# Designing a minibinder against a Pseudomonas DUF3077 protein

The target is a DUF3077 domain-containing protein from Pseudomonas, or possibly one domain of it. The binder is a helical miniprotein of 91 residues.

Target sequence: MKGLDNECLLANLTETLASADAMVSDLAFDLEGSRRHVAQGIQQLIELSSLLANRVLDNVEPRQ

Starting design: SMPRALVSIFIETLRVLVEAGDAEASHELVSALVNFIGYLMRHGETDFAELLAERLKEFVEEYGEEFDEDAEDGYLSAEEILERIEEALAQ

Backbone model:
Amino acid sequence: MKGLDNECLLANLTETLASADAMVSDLAFDLEGSRRHVAQGIQQLIELSSLLANRVLDNVEPRQ
Amino acid sequence: SMPRALVSIFIETLRVLVEAGDAEASHELVSALVNFIGYLMRHGETDFAELLAERLKEFVEEYGEEFDEDAEDGYLSAEEILERIEEALAQ
Repeated sequence: MKGLDNECLLANLTETLASADAMVSDLAFDLEGSRRHVAQGIQQLIELSSLLANRVLDNVEPRQ
Repeated sequence: SMPRALVSIFIETLRVLVEAGDAEASHELVSALVNFIGYLMRHGETDFAELLAERLKEFVEEYGEEFDEDAEDGYLSAEEILERIEEALAQ
């Protein structure tokens, strides 16, 4: 399934990932120990997900 | 809940990668998620780990043919990924 639906899903996904990154960063700041490490792990996964999603977006729907 | 929302985001990201046919990116994210399941177990976040594992297993089964096709190029097969998820939960 390609076209508008995929582009809209990718744009919504990347925006959601950016929002999640900000929220997890705020939580990690207030956490300590094991819970902070978990929050930092979540942040790393969000950043990886965003990187990979943006890479696909550049390949499928380049800036036009 | 936050764990449920995060898991949904990770699975949707993975779906985008698999449907784009980007095996390298797909398997990179799968590997990171499997490692994170183990990380969560080691840090006592067992409910989160089990939720992620359940959703990742469902995804891998749904896209089993795609993962098995990738295995022809040296990536883990669907069955191997499922085994790795169970190993991560056993930590």

The site is helical and largely hydrophobic. Binder helix 1 lies against target Leu10, Leu13, Thr16 and Leu17 and also reaches target Leu52 and Val56. Binder helix 2 follows the target from Leu52 past Leu45 and Gly41 to His37 and Ser34.

All structures and binding outcomes here are computer predictions, not measurements. Each design makes one substitution in the working design, the best sequence so far, and is compared with it.

## 1. F36M

F36M is likely an improvement. In binder helix 2, Met36 covers the same target residues as Phe36: Gly41, Ile42 and Leu45. A flexible chain may fit this surface better than a rigid ring. Nearby, binder Tyr39 gains contact with target Val38, while binder His43 loses its backbone hydrogen bond to target Ser34 and its contact with target His37. Met36 is carried forward.

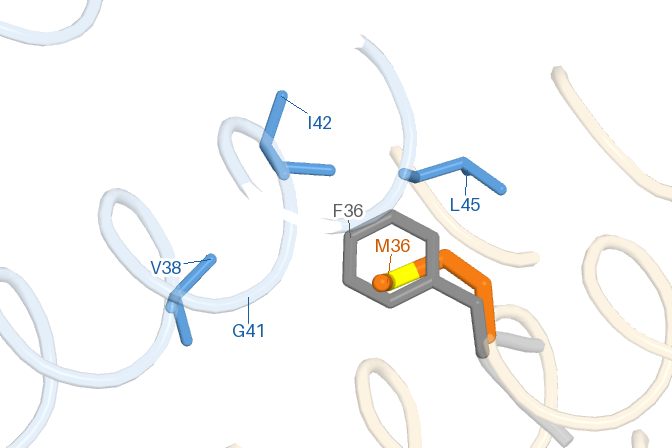
F36M beside target Val38, Gly41, Ile42 and Leu45, with the old side chain gray, the new one orange and the target residues blue. Each close-up shows one of several predicted models, with close polar atoms joined by dashes; the text follows the consensus of the predictions, so the two can differ.

## 2. T13F

The predicted effect of T13F is a large decrease in binding. Thr13, in binder helix 1, rests against target Ser49, and with phenylalanine there the binder cannot be placed reliably. The ring probably needs more room than the target helices leave. The working design keeps Thr13.

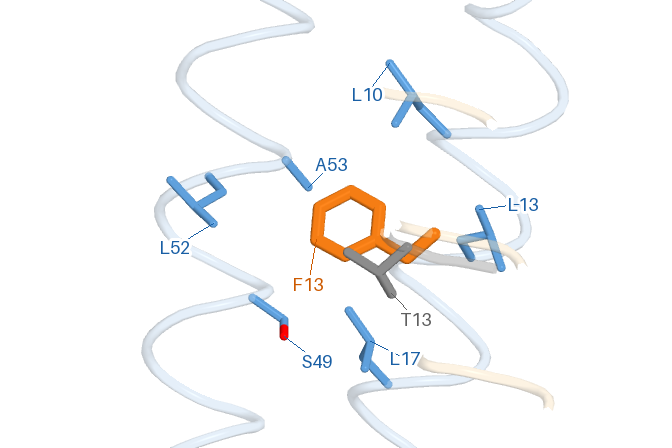
T13F among target Leu13, Leu17, Ser49 and Ala53.

## 3. V16N

V16N is predicted to be strongly unfavorable for binding. Val16, in binder helix 1, touches target Leu10 and Leu13, whereas asparagine reaches only Leu10. Binder Met2 also loses contact with target Met23. An amide among leucines probably gives up water without finding new hydrogen-bond partners. The substitution is dropped.

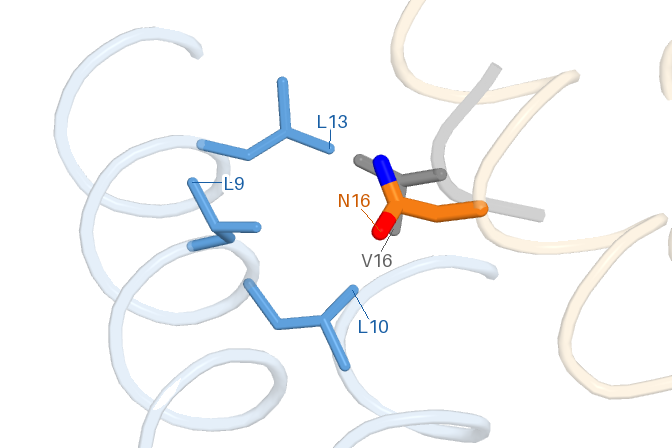
V16N beside target Leu9, Leu10 and Leu13.

## 4. L29A

The L29A variant is expected to bind far more weakly than the working design. Leu29, in binder helix 2, only grazes target Leu45, Ser49 and Leu52, yet shortening it leaves no dependable model of the complex. Such light contacts hardly explain the loss, so the leucine may also support the binder's own fold. Leu29 stays.

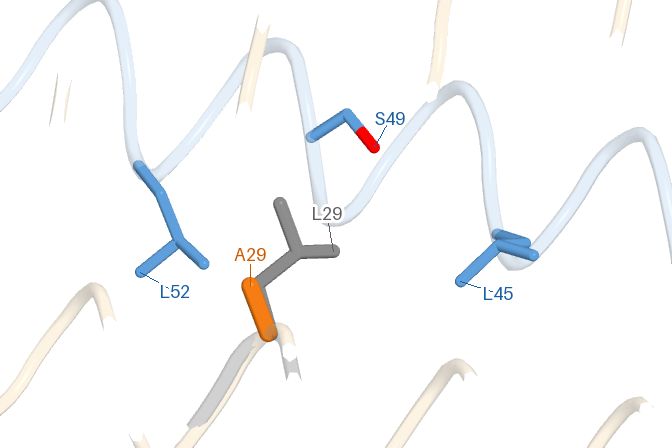
L29A laid onto the earlier design's pose, near target Leu45, Ser49 and Leu52.

## 5. Y39W

Y39W makes predicted binding much weaker. Tyr39, in binder helix 2, lies against target His37 and Val38 and hydrogen-bonds to the His37 backbone. Tryptophan keeps both neighbors and adds target Gly41, but loses the bond. The wider ring apparently cannot compensate for a well-placed hydroxyl, and Tyr39 is retained.

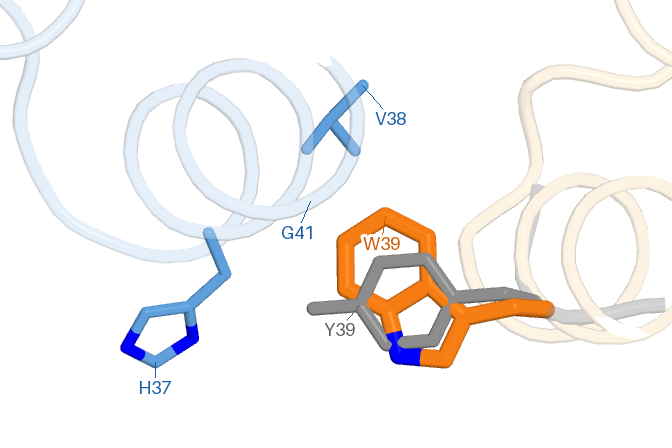
Y39W against target His37, Val38 and Gly41.

## 6. Y39L

Y39L compromises predicted affinity. Leucine at this binder position still touches target Val38, but gives up both the packing and the hydrogen bond with target His37. Both replacements lose that bond, which suggests that it matters. The milder penalty here may mean that leucine is easier to accommodate than tryptophan. Tyr39 again stays.

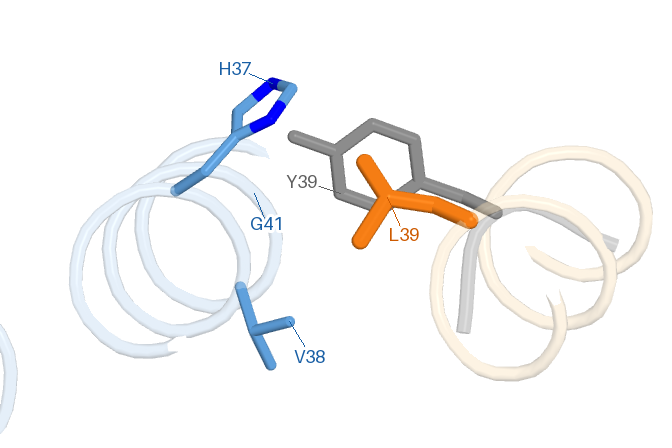
Y39L beside target His37, Val38 and Gly41.

## 7. E19Q

E19Q is likely to make little difference. Glu19, in binder helix 1, touches target Met1, while the uncharged glutamine finds no lasting partner. Chain ends are often mobile, so that contact may be worth little. The working design is unchanged.

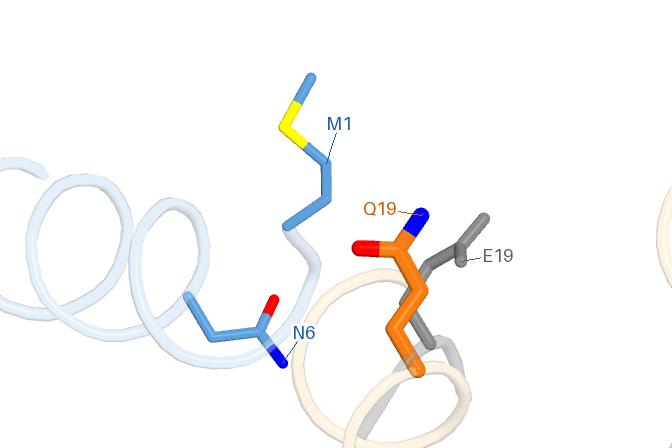
E19Q near target Met1 and Asn6.

## 8. V16A

The computed effect of V16A is a large increase in binding. Binder Val16 touches target Leu10 and Leu13. Alanine instead meets target Leu9 and Leu10, and its backbone hydrogen-bonds to target Asn6. The smaller side chain may let the helices settle closer, and alanine also favors a helix more than β-branched valine does. Although binder Tyr39 loses contact with target Val38, Ala16 joins Met36 in the working design.

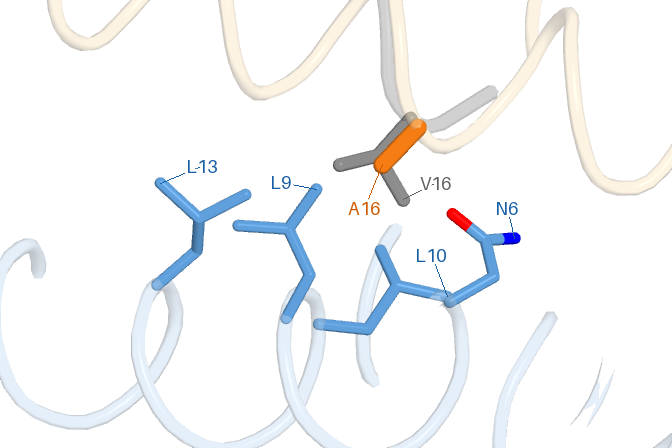
V16A among target Asn6, Leu9, Leu10 and Leu13.

## 9. A32V

The prediction for A32V is strongly unfavorable. Ala32, in binder helix 2, brushes target Leu45 and Leu48, and the valine variant has no well-defined binding position. A light contact need not mean spare room, and two extra methyl groups may push the helices apart. Ala32 is kept.

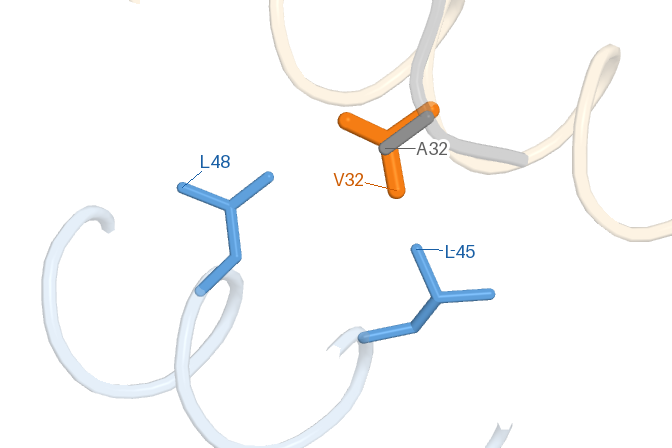
A32V opposite target Leu45 and Leu48.

## 10. M36F

The M36F variant is predicted to bind more weakly than the working design. Phenylalanine again covers target Gly41, Ile42 and Leu45, as methionine does, and binder His43 regains its backbone hydrogen bond to target Ser34. The preference for methionine thus holds with either valine or alanine at binder position 16, and its fit seems to outweigh that bond. Met36 remains.

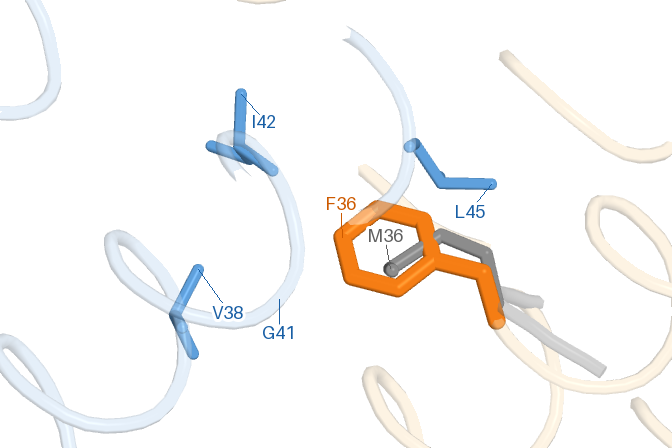
M36F beside target Val38, Gly41, Ile42 and Leu45.

## 11. T13I

T13I makes modelled binding much weaker. Binder Thr13 now only skims target Leu13, Leu17 and Ser49, while isoleucine presses against both leucines. Binder Glu12 gains contact with target Leu13, but binder Leu6 loses target Ile42. Added bulk may displace helix 1, and losing the hydroxyl may also carry a cost. Thr13 stays.

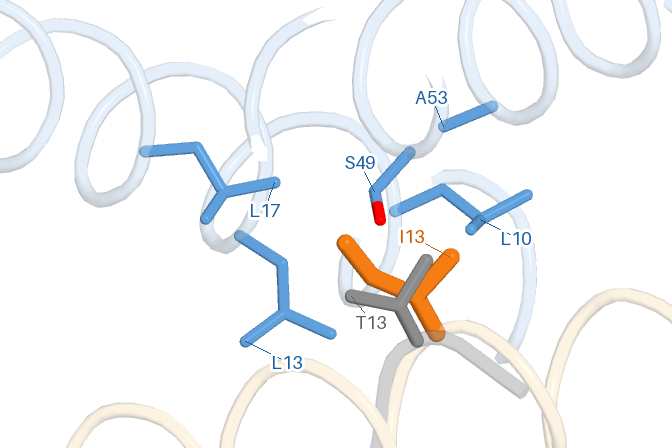
T13I among target Leu13, Leu17 and Ser49.

## 12. A16T

A16T sharply reduces predicted affinity. Binder Ala16 fits against target Leu9 and Leu10 and hydrogen-bonds to target Asn6, whereas threonine makes only glancing contact with target Leu10, Leu13 and Val56. Binder Ala25 and Glu28 also part from target Leu52, and gains elsewhere, including a salt bridge from binder Asp22 to target Arg55, do not compensate. Threonine probably restores valine's awkward branching while adding polarity among leucines. Ala16 is retained.

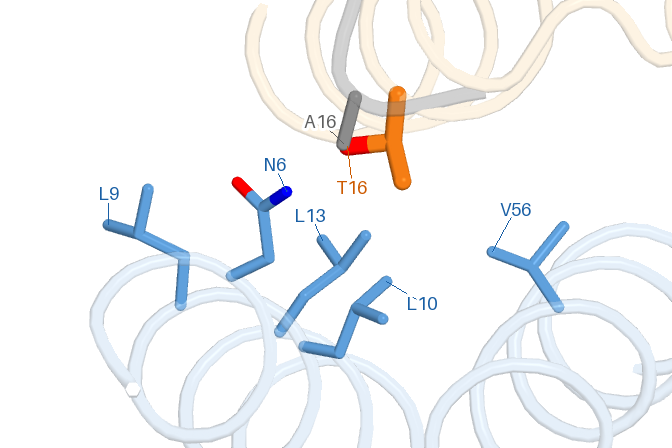
A16T near target Asn6, Leu9, Leu10, Leu13 and Val56.

## 13. E19L

E19L is likely a wash. Glutamate and leucine at binder position 19 both make only faint contact with target Asn6. Charged, polar and hydrophobic side chains all fare alike here, as expected at the rim of an interface. The working design keeps Glu19.

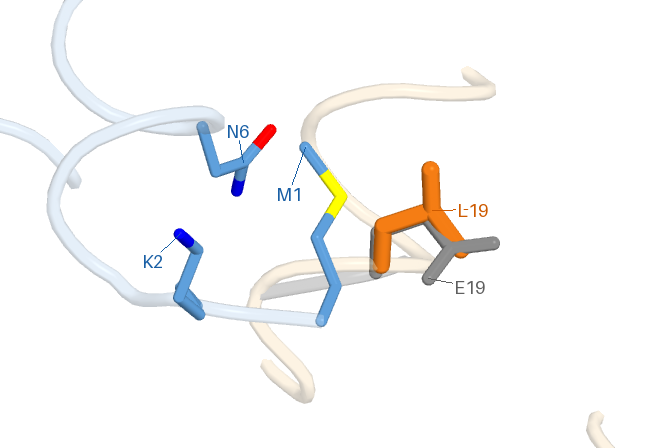
E19L near target Met1, Lys2 and Asn6.

## 14. A20N

The predicted effect of A20N is a decrease in binding. Ala20, late in binder helix 1, lightly touches target Asn6 and Val56, and asparagine sits more firmly against Val56. Binder Leu6 trades target Ile42 for Ile46, and binder Tyr39 regains target Val38. A polar amide is probably a poor partner for valine, and asparagine is also less helix-forming. Ala20 stays.

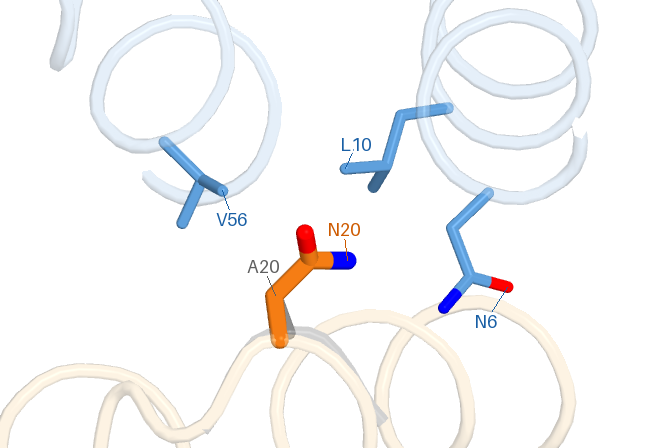
A20N beside target Asn6, Leu10 and Val56.

## 15. D22Y

D22Y is computed to be strongly unfavorable for binding. Asp22, in the loop between binder helices 1 and 2, touches target Val56. Tyrosine keeps that contact and adds target Asn59, while binder Leu6 gains target Ile46. These gains do not explain the result, though aspartate may help shape the loop. Asp22 is kept.

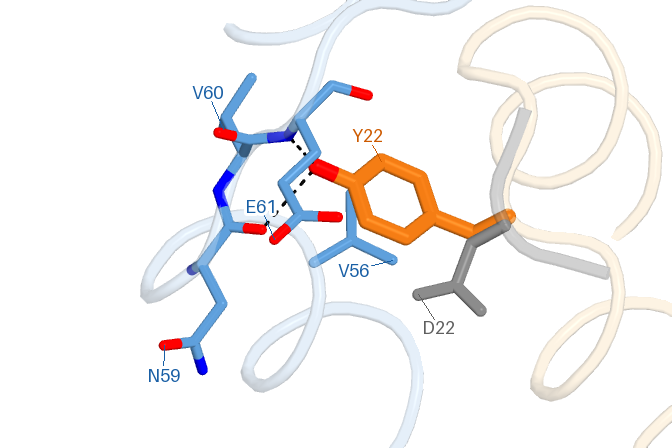
D22Y near target Val56, Asn59, Val60 and Glu61.

## 16. T13M

The T13M variant is expected to bind far more weakly than the working design. Where binder Thr13 makes only light contacts, methionine lies against target Leu13, Leu17 and Ala53. Binder Glu12 also gains target Leu13, and the binder His43 backbone bonds to target Ser34. Even a flexible side chain seems too large for this position, so Thr13 remains.

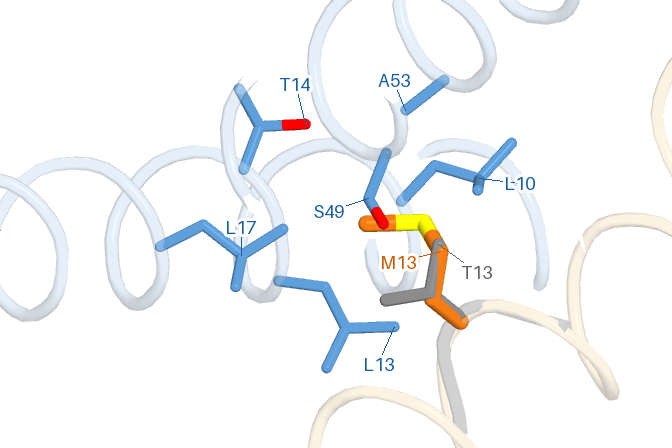
T13M among target Leu13, Leu17, Ser49 and Ala53.

## 17. I9L

I9L makes predicted binding stronger. Both side chains, in binder helix 1, touch target Thr16 and Leu17, so the contacts alone do not explain the gain. Leucine branches farther from the backbone, which may improve both the fit and the stability of the helix. Leu9 enters the working design alongside Ala16 and Met36.

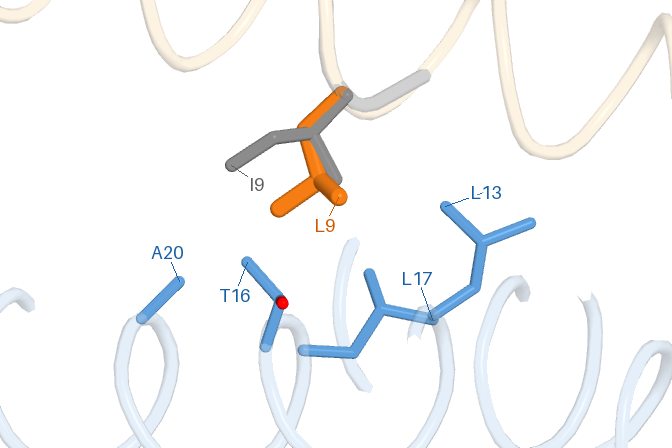
I9L against target Leu13, Thr16, Leu17 and Ala20.

## 18. T13M

With binder Leu9 in place, T13M severely compromises predicted affinity. Methionine replaces threonine's light contacts with packing against target Leu13 and Ala53. Binder Glu12 gains target Leu13 and binder Glu45 forms a salt bridge with target Arg35, but binder Met36 loses target Ile42. The change one helical turn away apparently opens no room at position 13, and Thr13 stays.

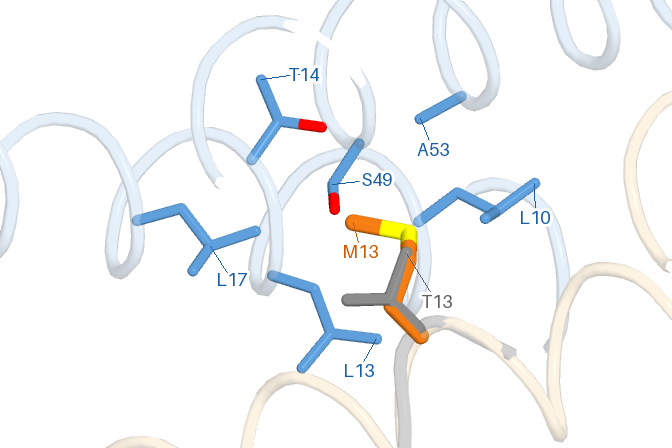
T13M beside target Leu10, Leu13, Ser49 and Ala53.

## 19. L17Y

L17Y is predicted to leave binding about the same. Leu17, in binder helix 1, rests on target Leu52 and Val56. Tyrosine keeps both, adds target Leu10 and Ala53, and hydrogen-bonds to the target backbone at Ser49 and Ala53. Binder Asp22 also bonds to target Asn59, and binder Glu24 pairs with target Arg55. The cost of burying a larger, more polar group may cancel these gains. Binder Leu17 is retained.

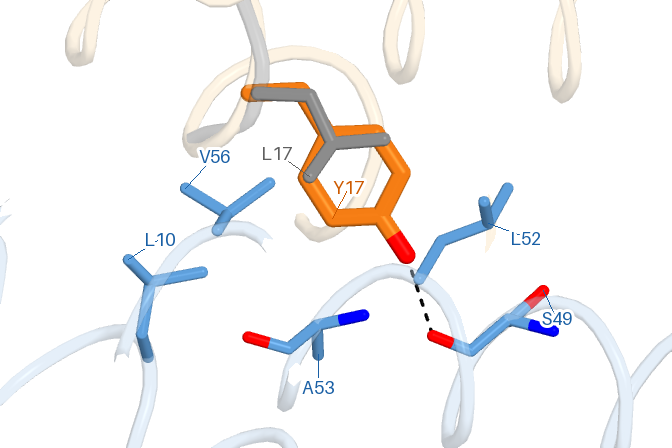
L17Y among target Leu10, Ser49, Leu52, Ala53 and Val56.

## The final design

The best overall is design 17, which carries I9L, V16A and F36M. It is predicted to bind far better than the starting design, and its interface is modelled with confidence.

Final sequence: SMPRALVSLFIETLRALVEAGDAEASHELVSALVNMIGYLMRHGETDFAELLAERLKEFVEEYGEEFDEDAEDGYLSAEEILERIEEALAQ

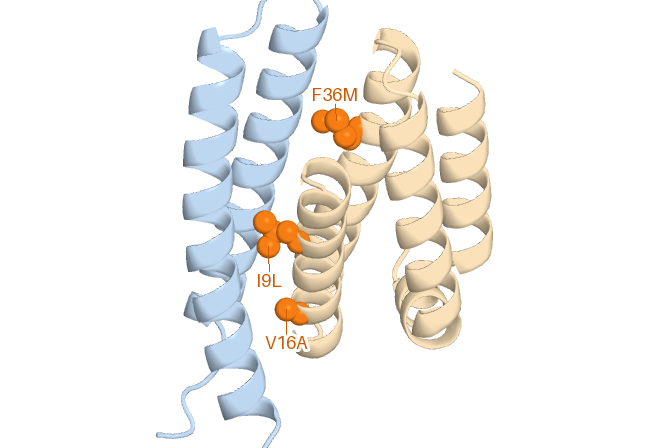
The final complex, with the target pale blue, the binder pale orange and the I9L, V16A and F36M side chains as orange spheres.

## What this target wants from a binder

The predictions favor a hydrophobic face with closely matched side-chain sizes. On binder helix 1, Leu9 covers target Thr16 and Leu17, Phe10 meets target Leu45 and Ile46, and Leu17 meets target Leu52 and Val56. On binder helix 2, Leu33 touches target Leu45, and flexible methionine is preferred to phenylalanine at 36. Tyrosine is favored at 39, where it can hydrogen-bond to the backbone of target His37.

Between these larger residues, the predictions favor small ones: threonine at binder position 13 and alanine at 16, 20 and 32. They argue against added bulk or polarity at those alanines, larger hydrophobic residues at 13, shortening binder Leu29 to alanine, and replacing binder Asp22 with tyrosine. Binder position 19 tolerates varied chemistry, and 17 accepts tyrosine without benefit. On this surface, additional contacts alone are a poor guide to stronger predicted binding.